# Fitting an antibody to the helix and strands of an HMA domain

A surface that mixes charged side chains, small hydrophobic patches and polar backbone poses a chemical problem: a binder must cover the nonpolar parts while compensating the polar groups it takes away from water. Here an antibody Fv meets such a surface on an HMA domain-containing protein from Brevundimonas.

Target sequence: MISLNIPKIRCGGCVASVEKAVLSVDPAARITADVPARRVEVETTATAQSLSDALAAAGYPVQEN

Starting Fv: VH: QVQLVQSGAEVKKPGSSVKVSCKASGGSIINAKISWVRQAPGQGLEWMGWIILIIDKTNYAQKFQGRVIITADESSNTAYMELNSLKSEDTAVYYCAKKPQLPLPSSGSRDPRYEVIWGQGTMVTVSS VL: DIVLTQTPLSLPVSLGDQASISCRSSQSLLESNGLTYLHWYLQKPGQSPKLLIYKVSNRQSGVPDRFSGSGSGTDFTLKISRVEAEDLGVYFCSQDVHKHPPTFGAGTKLELK

Folding the sequences together gives this model.
């Protein structure tokens, strides 16, 4: 399970774009989002780095806390 | 609630084609992974392929490669499975199944990533 | 393809019995993320399959706690502590290990003696 903080998630449209980026890396990924917390949980065999790179390229950079 | 409603039973001759529809209600198919699985009478389940519309990607089981075409139409919220060059051994119930979209977290303890929705099944009979 | 072998193929029981169903895979179902992608379905006559247990031991919403799953690697077990009439039907194990096509066991028919 990979937990990602994505400050730019503000609405349902943002979640769809994040989901697209994650699924482009791993089509078998299973994703949940907590929009108020700006956080996404990803069950995947992909690395956190590969997800972060794809998300940044899609305009949704992951923030370290 | 999300539901998947499939098209009705079909009787086909060998060599023909069938196209089964799977219409979603209560949720969009654009973000979903729609899988197609069949079950011959008295037998187990056999995965045929899936489509993920938002990434424009399909994946077919090798056994069906070249005979199966899986598509989806966002405007009608419907997925389709077409099987060509039908043989008697293609007689089966055909199911679509949808992995959940990104659900909002709930106060419940279950994992929403595993709430898979199945269609009711479509019987396709291939006989001469 | 990953082969799943279920035993027994038919399991006659009386109501109230404990039932145990085995599923063995041709290779490990453990992924690099530490998760094991083995699932159990129940299919009642005339119905679509229904997910009971995911990732070895997790009960799906609405599944009674008399159902339990266990195992690791290549050997897995589904147990029903006290069989009820609504539990009758065919049980399938399945796997969806990453980069492999999903496959299913041949099924175990749980039926009255």
């Amino acid at each position: 399970m990979i937990s990602l903080n994505i400050p730019k998630i503000r609405c349902g449209g943002c979640v769809a774009s994040v989901e697209k980026a994650v699924l482009s890396v791993d089509p078998a990924a299973r994703i949940t989002a907590d929009v108020p917390a700006r956080r996404v949980e990803v069950e995947t065999t992909a690395t956190a780095q590969s997800l972060s790179d794809a998300l940044a390229a899609a305009g949704y950079p992951v923030q370290e806390n | 609630q999300v539901q998947l409603v499939q098209s009705g039973a079909e009787v086909k001759k060998p060599g023909s084609s069938v196209k089964v529809s799977c219409k979603a209600s209560g949720g969009s198919i654009i973000n979903a992974k729609i899988s197609w699985v069949r079950q011959a009478p008295g037998q187990g389940l056999e995965w045929m392929g899936w489509i993920i519309l938002i990434i424009d990607k399909t994946n077919y089981a090798q056994k069906f490669q070249g005979r199966v075409i899986i598509t989806a139409d966002e405007s009608s919220n419907t997925a389709y499975m077409e099987l060509n060059s039908l043989k008697s051994e293609d007689t089966a119930v055909y199911y679509c199944a949808k992995k959940p979209q990104l659900p909002l977290p709930s106060s419940g303890s279950r994992d929403p990533r595993y709430e898979v929705i199945w269609g009711q099944g479509t019987m396709v009979t291939v006989s001469s | 393809d990953i082969v799943l072998t279920q035993t027994p193929l038919s399991l006659p029981v009386s109501l109230g019995d404990q039932a145990s169903i085995s599923c063995r895979s041709s290779q490990s179902l453990l992924e690099s993320n530490g998760l094991t992608y083995l699932h159990w379905y129940l299919q009642k006559p005339g119905q679509s399959p229904k997910l009971l247990i995911y990732k070895v031991s997790n009960r799906q919403s609405g599944v009674p706690d008399r159902f339990s799953g266990s195992g690791s690697g290549t050997d897995f077990t589904l147990k029903i502590s006290r069989v009820e009439a609504e539990d009758l039907g065919v049980y399938f194990c399945s796997q969806d290990v990453h980069k492999h096509p999903p496959t299913f066991g041949a099924g175990t028919k749980l039926e009255l003696k």

All structures and binding effects here are computed, with no experimental measurements. Binder residues carry HC or LC, for heavy or light chain, and unprefixed residues belong to the target. Numbering runs sequentially along each chain. Each step modifies the incumbent, the best design so far, and is judged against it.

## Step 1: HC P105K, HC R113H, LC Y37N, LC D96W

Q: In CDR-H3, HC Pro105 touches Asp34, and HC Arg113 covers Met1 and Arg30 through Thr32. LC Tyr37 hydrogen-bonds to Glu43, and LC Asp96 pairs with Arg30. What does replacing all four do?

A: The variant ranks far lower and has no reliable pose. Removing several polar partners at once may be responsible.

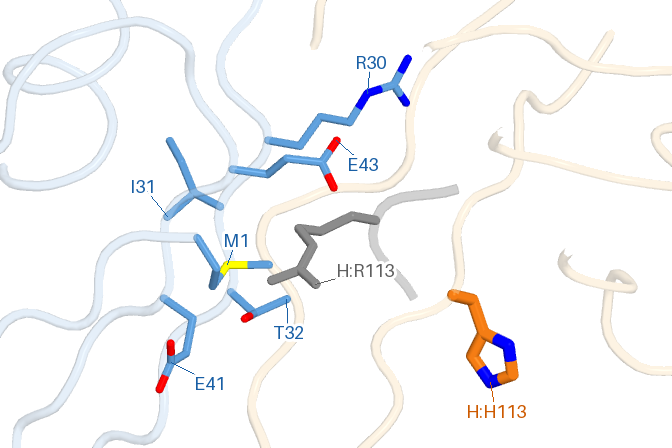
HC R113H overlaid on the earlier pose, with the old side chain gray, the new one orange, and target residues including Arg30 and Thr32 blue. In every panel, a dashed line is a polar contact in that particular model; a bond that most other predictions lack is treated as absent in the text.

## Step 2: HC Q101N, HC P103G

Q: In CDR-H3, HC Gln101 has no steady contact and HC Pro103 only grazes Ala33. What happens with smaller residues?

A: The pair is predicted to boost binding and is carried forward. HC Asn101 hydrogen-bonds to Glu19 and touches Leu23. Both new residues form backbone hydrogen bonds with Ile31, and HC Gly103 also with Ala33. Removing proline frees a backbone NH and probably lets the loop pair with the strand, outweighing hydrogen bonds lost from CDR-H1.

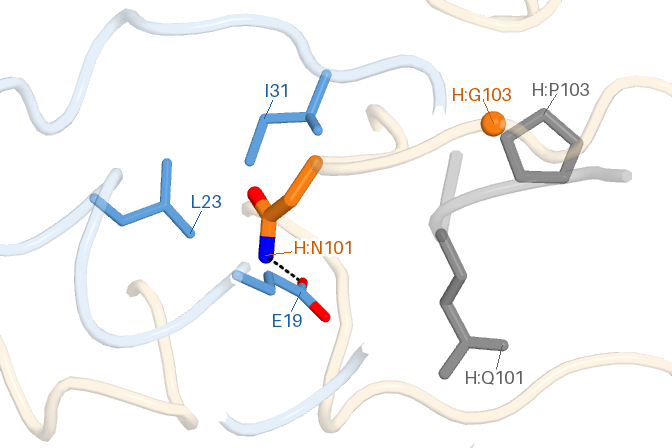
HC Q101N and HC P103G near Glu19, Leu23 and Ile31, with the old binder overlaid on the new pose.

## Step 3: HC P105A, LC L35V, LC Y37F, LC K55H

Q: HC Pro105 lies along Thr32 through Asp34. LC Leu35 and LC Tyr37 in CDR-L1 surround Glu43, together with LC Lys55 in CDR-L2. How do these substitutions fare?

A: The design is predicted to bind worse. HC Ala105 gains a backbone hydrogen bond with Ala33, but Glu43 loses its hydroxyl partner and salt bridge, plausibly the greater cost.

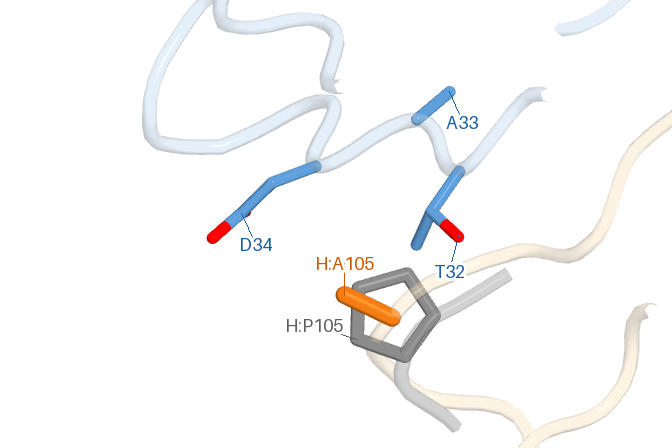
HC P105A beside Thr32, Ala33 and Asp34.

## Step 4: HC N101R, HC L102R, LC N33Q, LC Y37H

Q: HC Asn101 bonds to Glu19 and Ile31, while HC Leu102 rests against Val15, Glu19, Ile31 and Ala33. LC Asn33 and LC Tyr37 hydrogen-bond to Thr44 and Glu43. What do two arginines and the CDR-L1 changes bring?

A: They are predicted to be very harmful, and no trustworthy pose emerges. Despite Glu19's charge, arginines may be too bulky and polar for this partly hydrophobic patch.

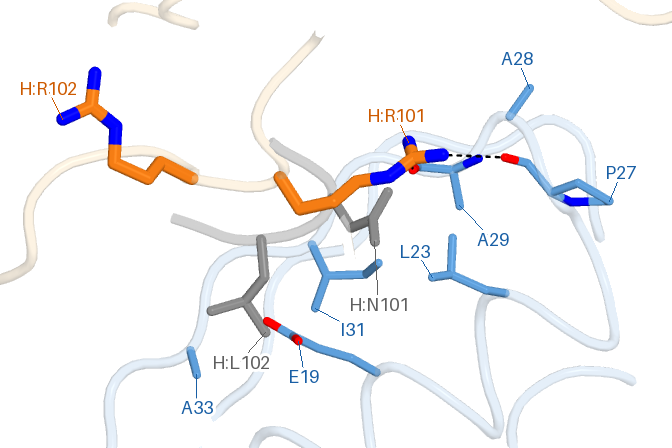
HC N101R and HC L102R with Glu19, Leu23, Ile31 and Ala33.

## Step 5: HC I52D, HC G103A

Q: HC Ile52 in CDR-H2 leans on Pro27, and HC Gly103 pairs with the strand. What follows from adding a charge and a methyl group?

A: The substitutions are predicted to destabilize the complex greatly. HC Ala103 keeps the backbone bonds, but HC Asp52 and HC Trp50 lose Pro27, and HC Asn101 loses its Glu19 hydrogen bond. A carboxylate probably suits the nonpolar proline ring poorly.

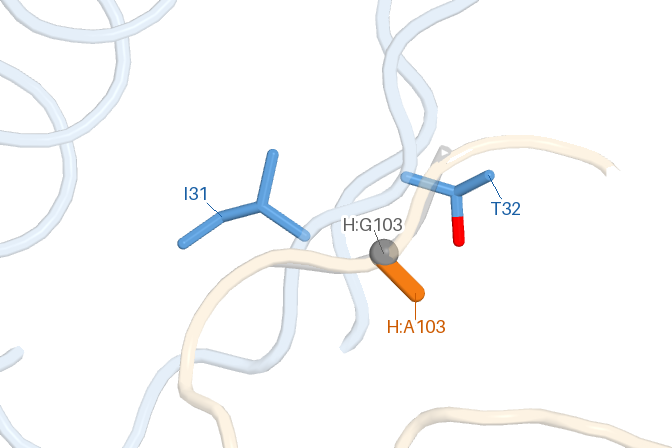
HC G103A beside Ile31 and Thr32.

## Step 6: HC P100F, HC G103N, LC D96N

Q: HC Pro100 has no steady contact, HC Gly103 bonds to Ile31 and Ala33, and LC Asp96 in CDR-L3 salt-bridges Arg30. Where does changing them lead?

A: This design ranks lower. HC Asn103 preserves the strand pairing and HC Phe100 merely brushes Arg30. The lost salt bridge is one plausible cause.

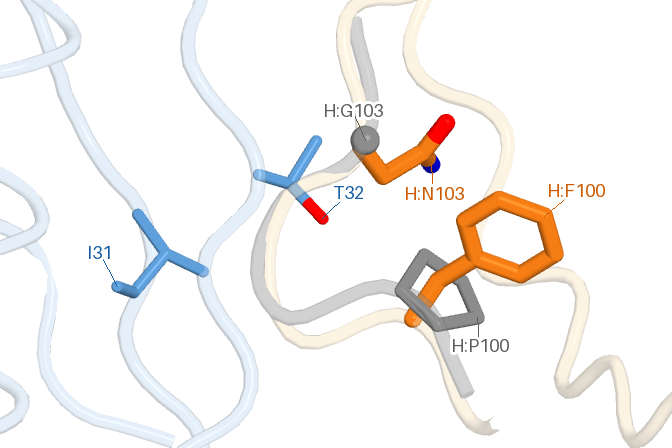
HC G103N and HC P100F with Ile31 and Thr32.

## Step 7: HC N31K, HC N101F, HC R113Y, LC S32P

Q: HC Asn31 in CDR-H1 grazes Glu19, as LC Ser32 does Thr45. HC Asn101 hydrogen-bonds to Glu19, and HC Arg113 contacts Arg30 and Ile31. How does this set compare?

A: It is predicted to diminish binding sharply. HC Phe101 still meets Leu23 and Ile31, but its ring cannot hydrogen-bond to Glu19. HC Tyr113 touches Arg30 without the former backbone bond. Both polar losses probably contribute.

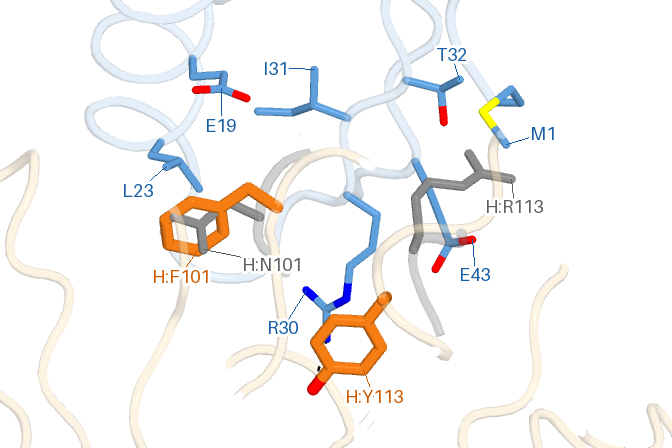
HC R113Y and HC N101F with Glu19, Leu23, Arg30 and Ile31.

## Step 8: HC K57I, HC K99D, HC L102V, LC Y37H

Q: HC Lys57 touches Pro27, HC Lys99 sits near the like-charged Arg30, HC Leu102 spans helix and strand, and LC Tyr37 bonds to Glu43. What does a charge reversal do in this company?

A: The combination ranks far lower, without a dependable pose to explain why. Shortening the leucine or losing the tyrosine could outweigh any relief of repulsion.

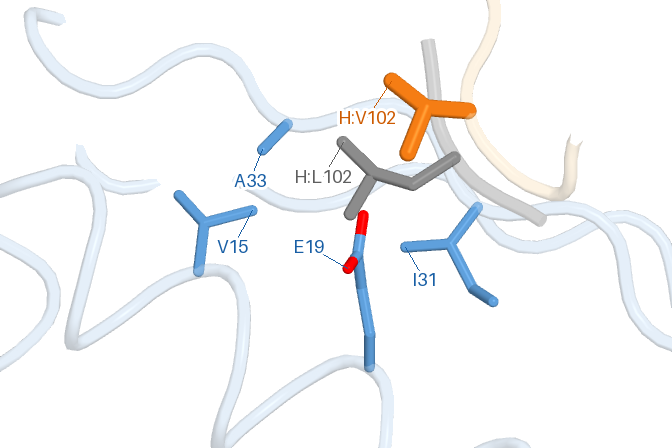
HC L102V with Val15, Glu19, Ile31 and Ala33.

## Step 9: HC P100V, HC L102F, LC E31G

Q: HC Pro100 lacks a steady partner, HC Leu102 lies against Val15 and Ile31, and LC Glu31 touches Thr45. What if the leucine grows while the other two change?

A: Much worse binding is predicted. HC Phe102 keeps the leucine's neighbors, but LC Gly31 leaves Thr45 and LC Tyr37 releases Glu43. Glycine may loosen CDR-L1.

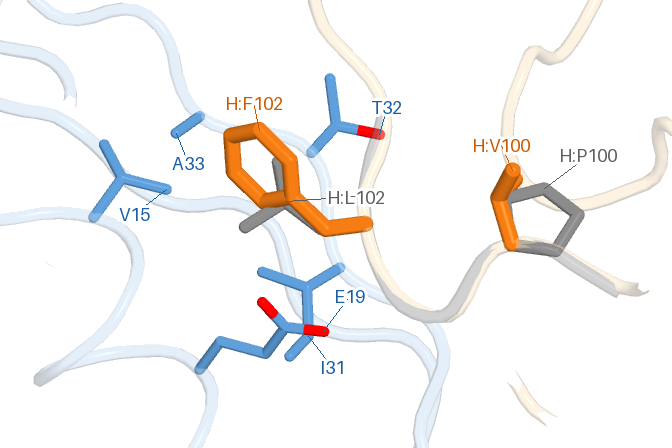
HC L102F and HC P100V with Val15, Glu19 and Ile31.

## Step 10: HC N31H, HC D111S, HC P112F

Q: HC Asn31 hardly reaches Glu19. In CDR-H3, HC Asp111 lies near the like-charged Glu43 and HC Pro112 makes no steady contact. What do histidine, serine and phenylalanine do here?

A: They are predicted to stabilize the complex and join the incumbent. HC His31 hydrogen-bonds to Glu19. HC Phe112 spreads over Met1, Arg30 through Thr32, and Glu41 through Glu43, while HC Glu115 gains a salt bridge with Arg30. Added packing and reduced repulsion probably both help.

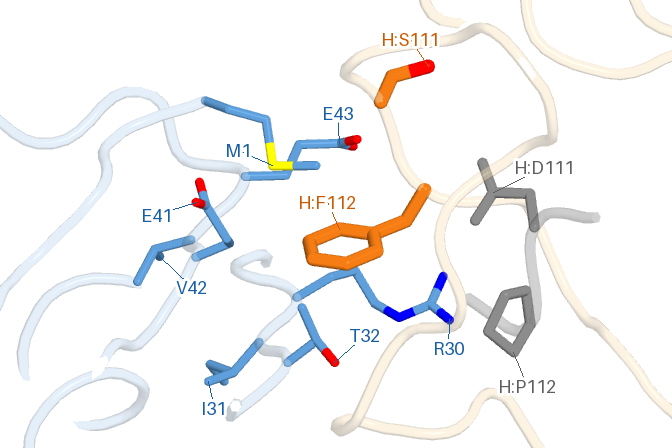
HC P112F and HC D111S near Met1, Arg30, Thr32 and Glu43, with the old binder overlaid on the new pose.

## Step 11: HC I30P, HC K33P

Q: In CDR-H1, HC Ile30 skims Glu19 and HC Lys33 skims Pro27 and Ala28. How do prolines fare here?

A: They are predicted to be very harmful. Neither engages the target appreciably, and HC Asn101 loses Leu23 and its backbone bond with Ile31. The prolines may distort CDR-H1 and displace neighboring CDR-H3.

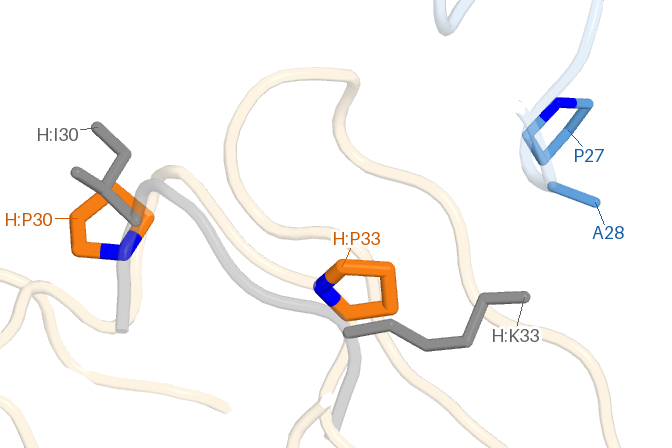
HC K33P and HC I30P with Pro27 and Ala28.

## Step 12: HC F112V, LC N33L

Q: HC Phe112 covers the strand surface, and LC Asn33 hydrogen-bonds to the Thr44 backbone. What happens when both become aliphatic?

A: The swap is predicted to diminish binding. HC Val112 scarcely reaches the target, and LC Leu33 touches Glu43 instead of Thr44. Lost ring coverage or the lost hydrogen bond could each account for this.

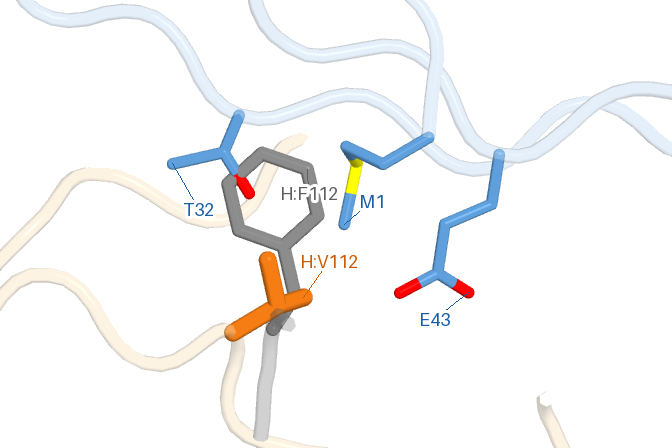
HC F112V near Met1, Thr32 and Glu43, with the old binder overlaid on the new pose.

## Step 13: HC P100D, HC R113E, LC H98P, LC H100K

Q: HC Pro100 and HC Arg113 bond to Arg30 through their backbones. In CDR-L3, LC His98 contacts Asp26, Ala28 and Thr45, while LC His100 has no steady partner. What comes of replacing them?

A: The design ranks higher and becomes the incumbent. HC Glu113 keeps the backbone bond, LC Pro98 keeps only Ala28, and CDR-H3 gains contacts with Val15 and Ala33, though HC Phe112 covers less. Extra negative charge may complement Arg30, but neither new acid forms a salt bridge, so the cause is uncertain.

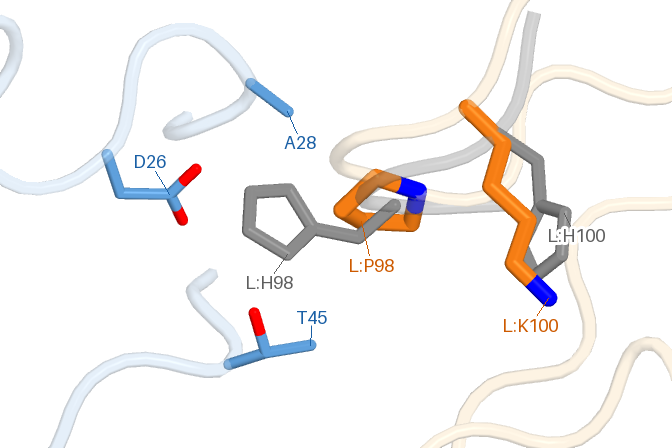
LC H98P and LC H100K with Asp26, Ala28 and Thr45.

## Step 14: HC I52Y, HC S111D, HC F112L, LC L35H

Q: HC Ile52 rests on Pro27, HC Ser111 grazes Met1 and Thr32, HC Phe112 covers Arg30 through Thr32, and LC Leu35 touches Glu43. How do their replacements compare?

A: The variant is predicted to bind far worse. HC Leu112 retains only Arg30, and CDR-H2 loses packing against Ala16, Lys20 and Pro27. Tyrosine may be too large for the isoleucine's place.

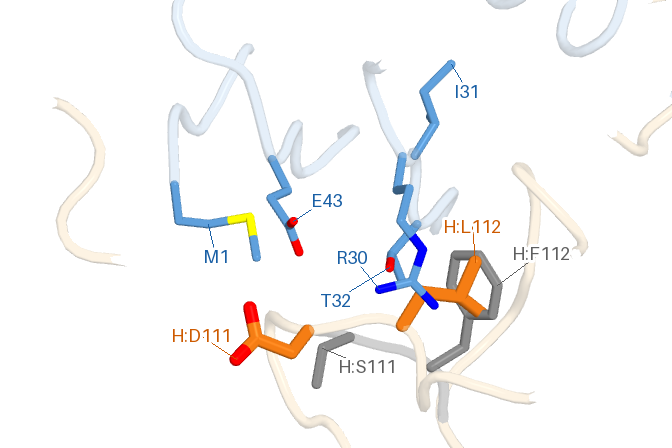
HC F112L and HC S111D with Arg30, Ile31 and Thr32.

## Step 15: HC G103V, HC F112W, LC N33P, LC Y37F

Q: HC Gly103 and HC Phe112 engage the strand around Ile31, LC Asn33 bonds to Thr44, and LC Tyr37 now only brushes Glu43. What do these substitutions change?

A: They are predicted to destabilize the complex. HC Val103 loses the Ala33 bond, HC Trp112 shifts to Met1, and LC Pro33 gives up the Thr44 bond. The added bulk may disturb CDR-H3's fit.

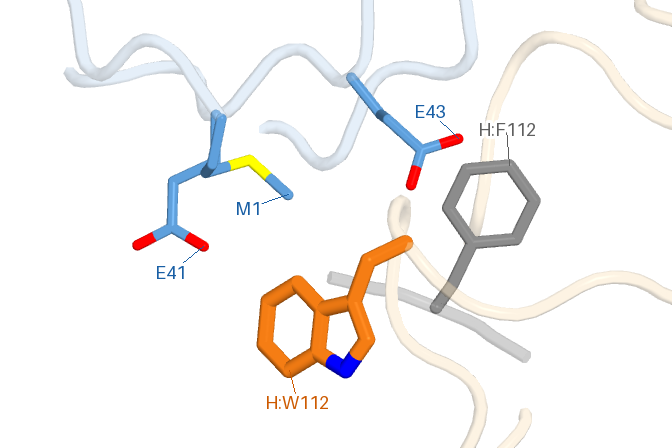
HC F112W near Met1, Glu41 and Glu43, with the old binder overlaid on the new pose.

## Step 16: HC I52L, HC N101K, HC L102I, HC L104S

Q: HC Ile52 touches Pro27, HC Asn101 and HC Leu102 bridge helix and strand, and HC Leu104 meets Ala33. What results from two isomer swaps, a lysine and a serine?

A: The design ranks far lower. HC Leu52 still reaches Pro27, but the three new CDR-H3 residues make only glancing contact, suggesting that the loop has slipped from its seat.

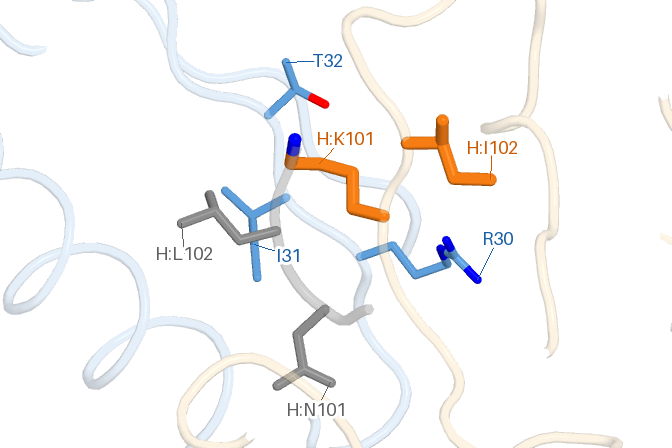
HC N101K and HC L102I near Arg30, Ile31 and Thr32, with the old binder overlaid on the new pose.

## What this target wants

The best design comes from step 13, includes the substitutions of steps 2 and 10, and ranks far higher than the start, with a confidently predicted interface.

Final Fv: VH: QVQLVQSGAEVKKPGSSVKVSCKASGGSIIHAKISWVRQAPGQGLEWMGWIILIIDKTNYAQKFQGRVIITADESSNTAYMELNSLKSEDTAVYYCAKKDNLGLPSSGSRSFEYEVIWGQGTMVTVSS VL: DIVLTQTPLSLPVSLGDQASISCRSSQSLLESNGLTYLHWYLQKPGQSPKLLIYKVSNRQSGVPDRFSGSGSGTDFTLKISRVEAEDLGVYFCSQDVPKKPPTFGAGTKLELK

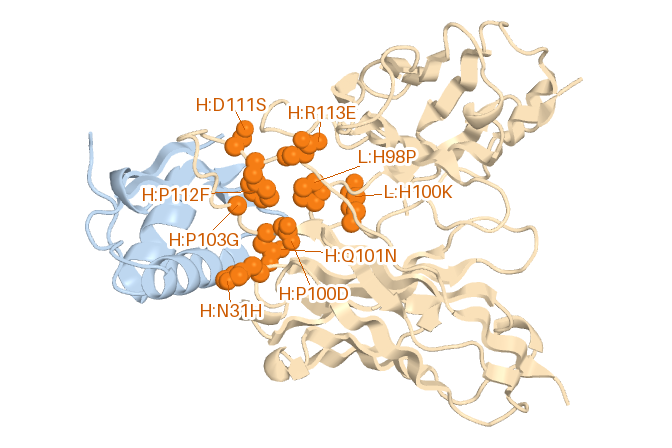
The final complex, with the target pale blue, the binder pale orange, and side chains that differ from the start as orange spheres.

Because substitutions always come in groups, preferences at single positions are inferences. The predictions favor a CDR-H3 that pairs its backbone with Ile31 and Ala33. That arrangement uses a short polar HC Asn101 for Glu19, an aliphatic HC Leu102 between Val15 and Ile31, and a flexible HC Gly103. Farther along, they favor the phenyl ring of HC Phe112 over Arg30 through Thr32, beside a neutral HC Ser111.

Around this core, they favor a hydrogen-bonding HC His31 at Glu19, and hydrophobic HC Trp50, HC Ile52, HC Ile54 and HC Ile55 against Pro27 and the helix. LC Asn33 supplies an amide for the Thr44 backbone, and LC Lys55 a positive charge for Glu43.

Designs rank lower when they include long or bulky replacements for HC Asn101, charge or a large ring in place of HC Ile52, prolines in CDR-H1, or changes that strip the light chain of its polar contacts with Glu43 and Thr44.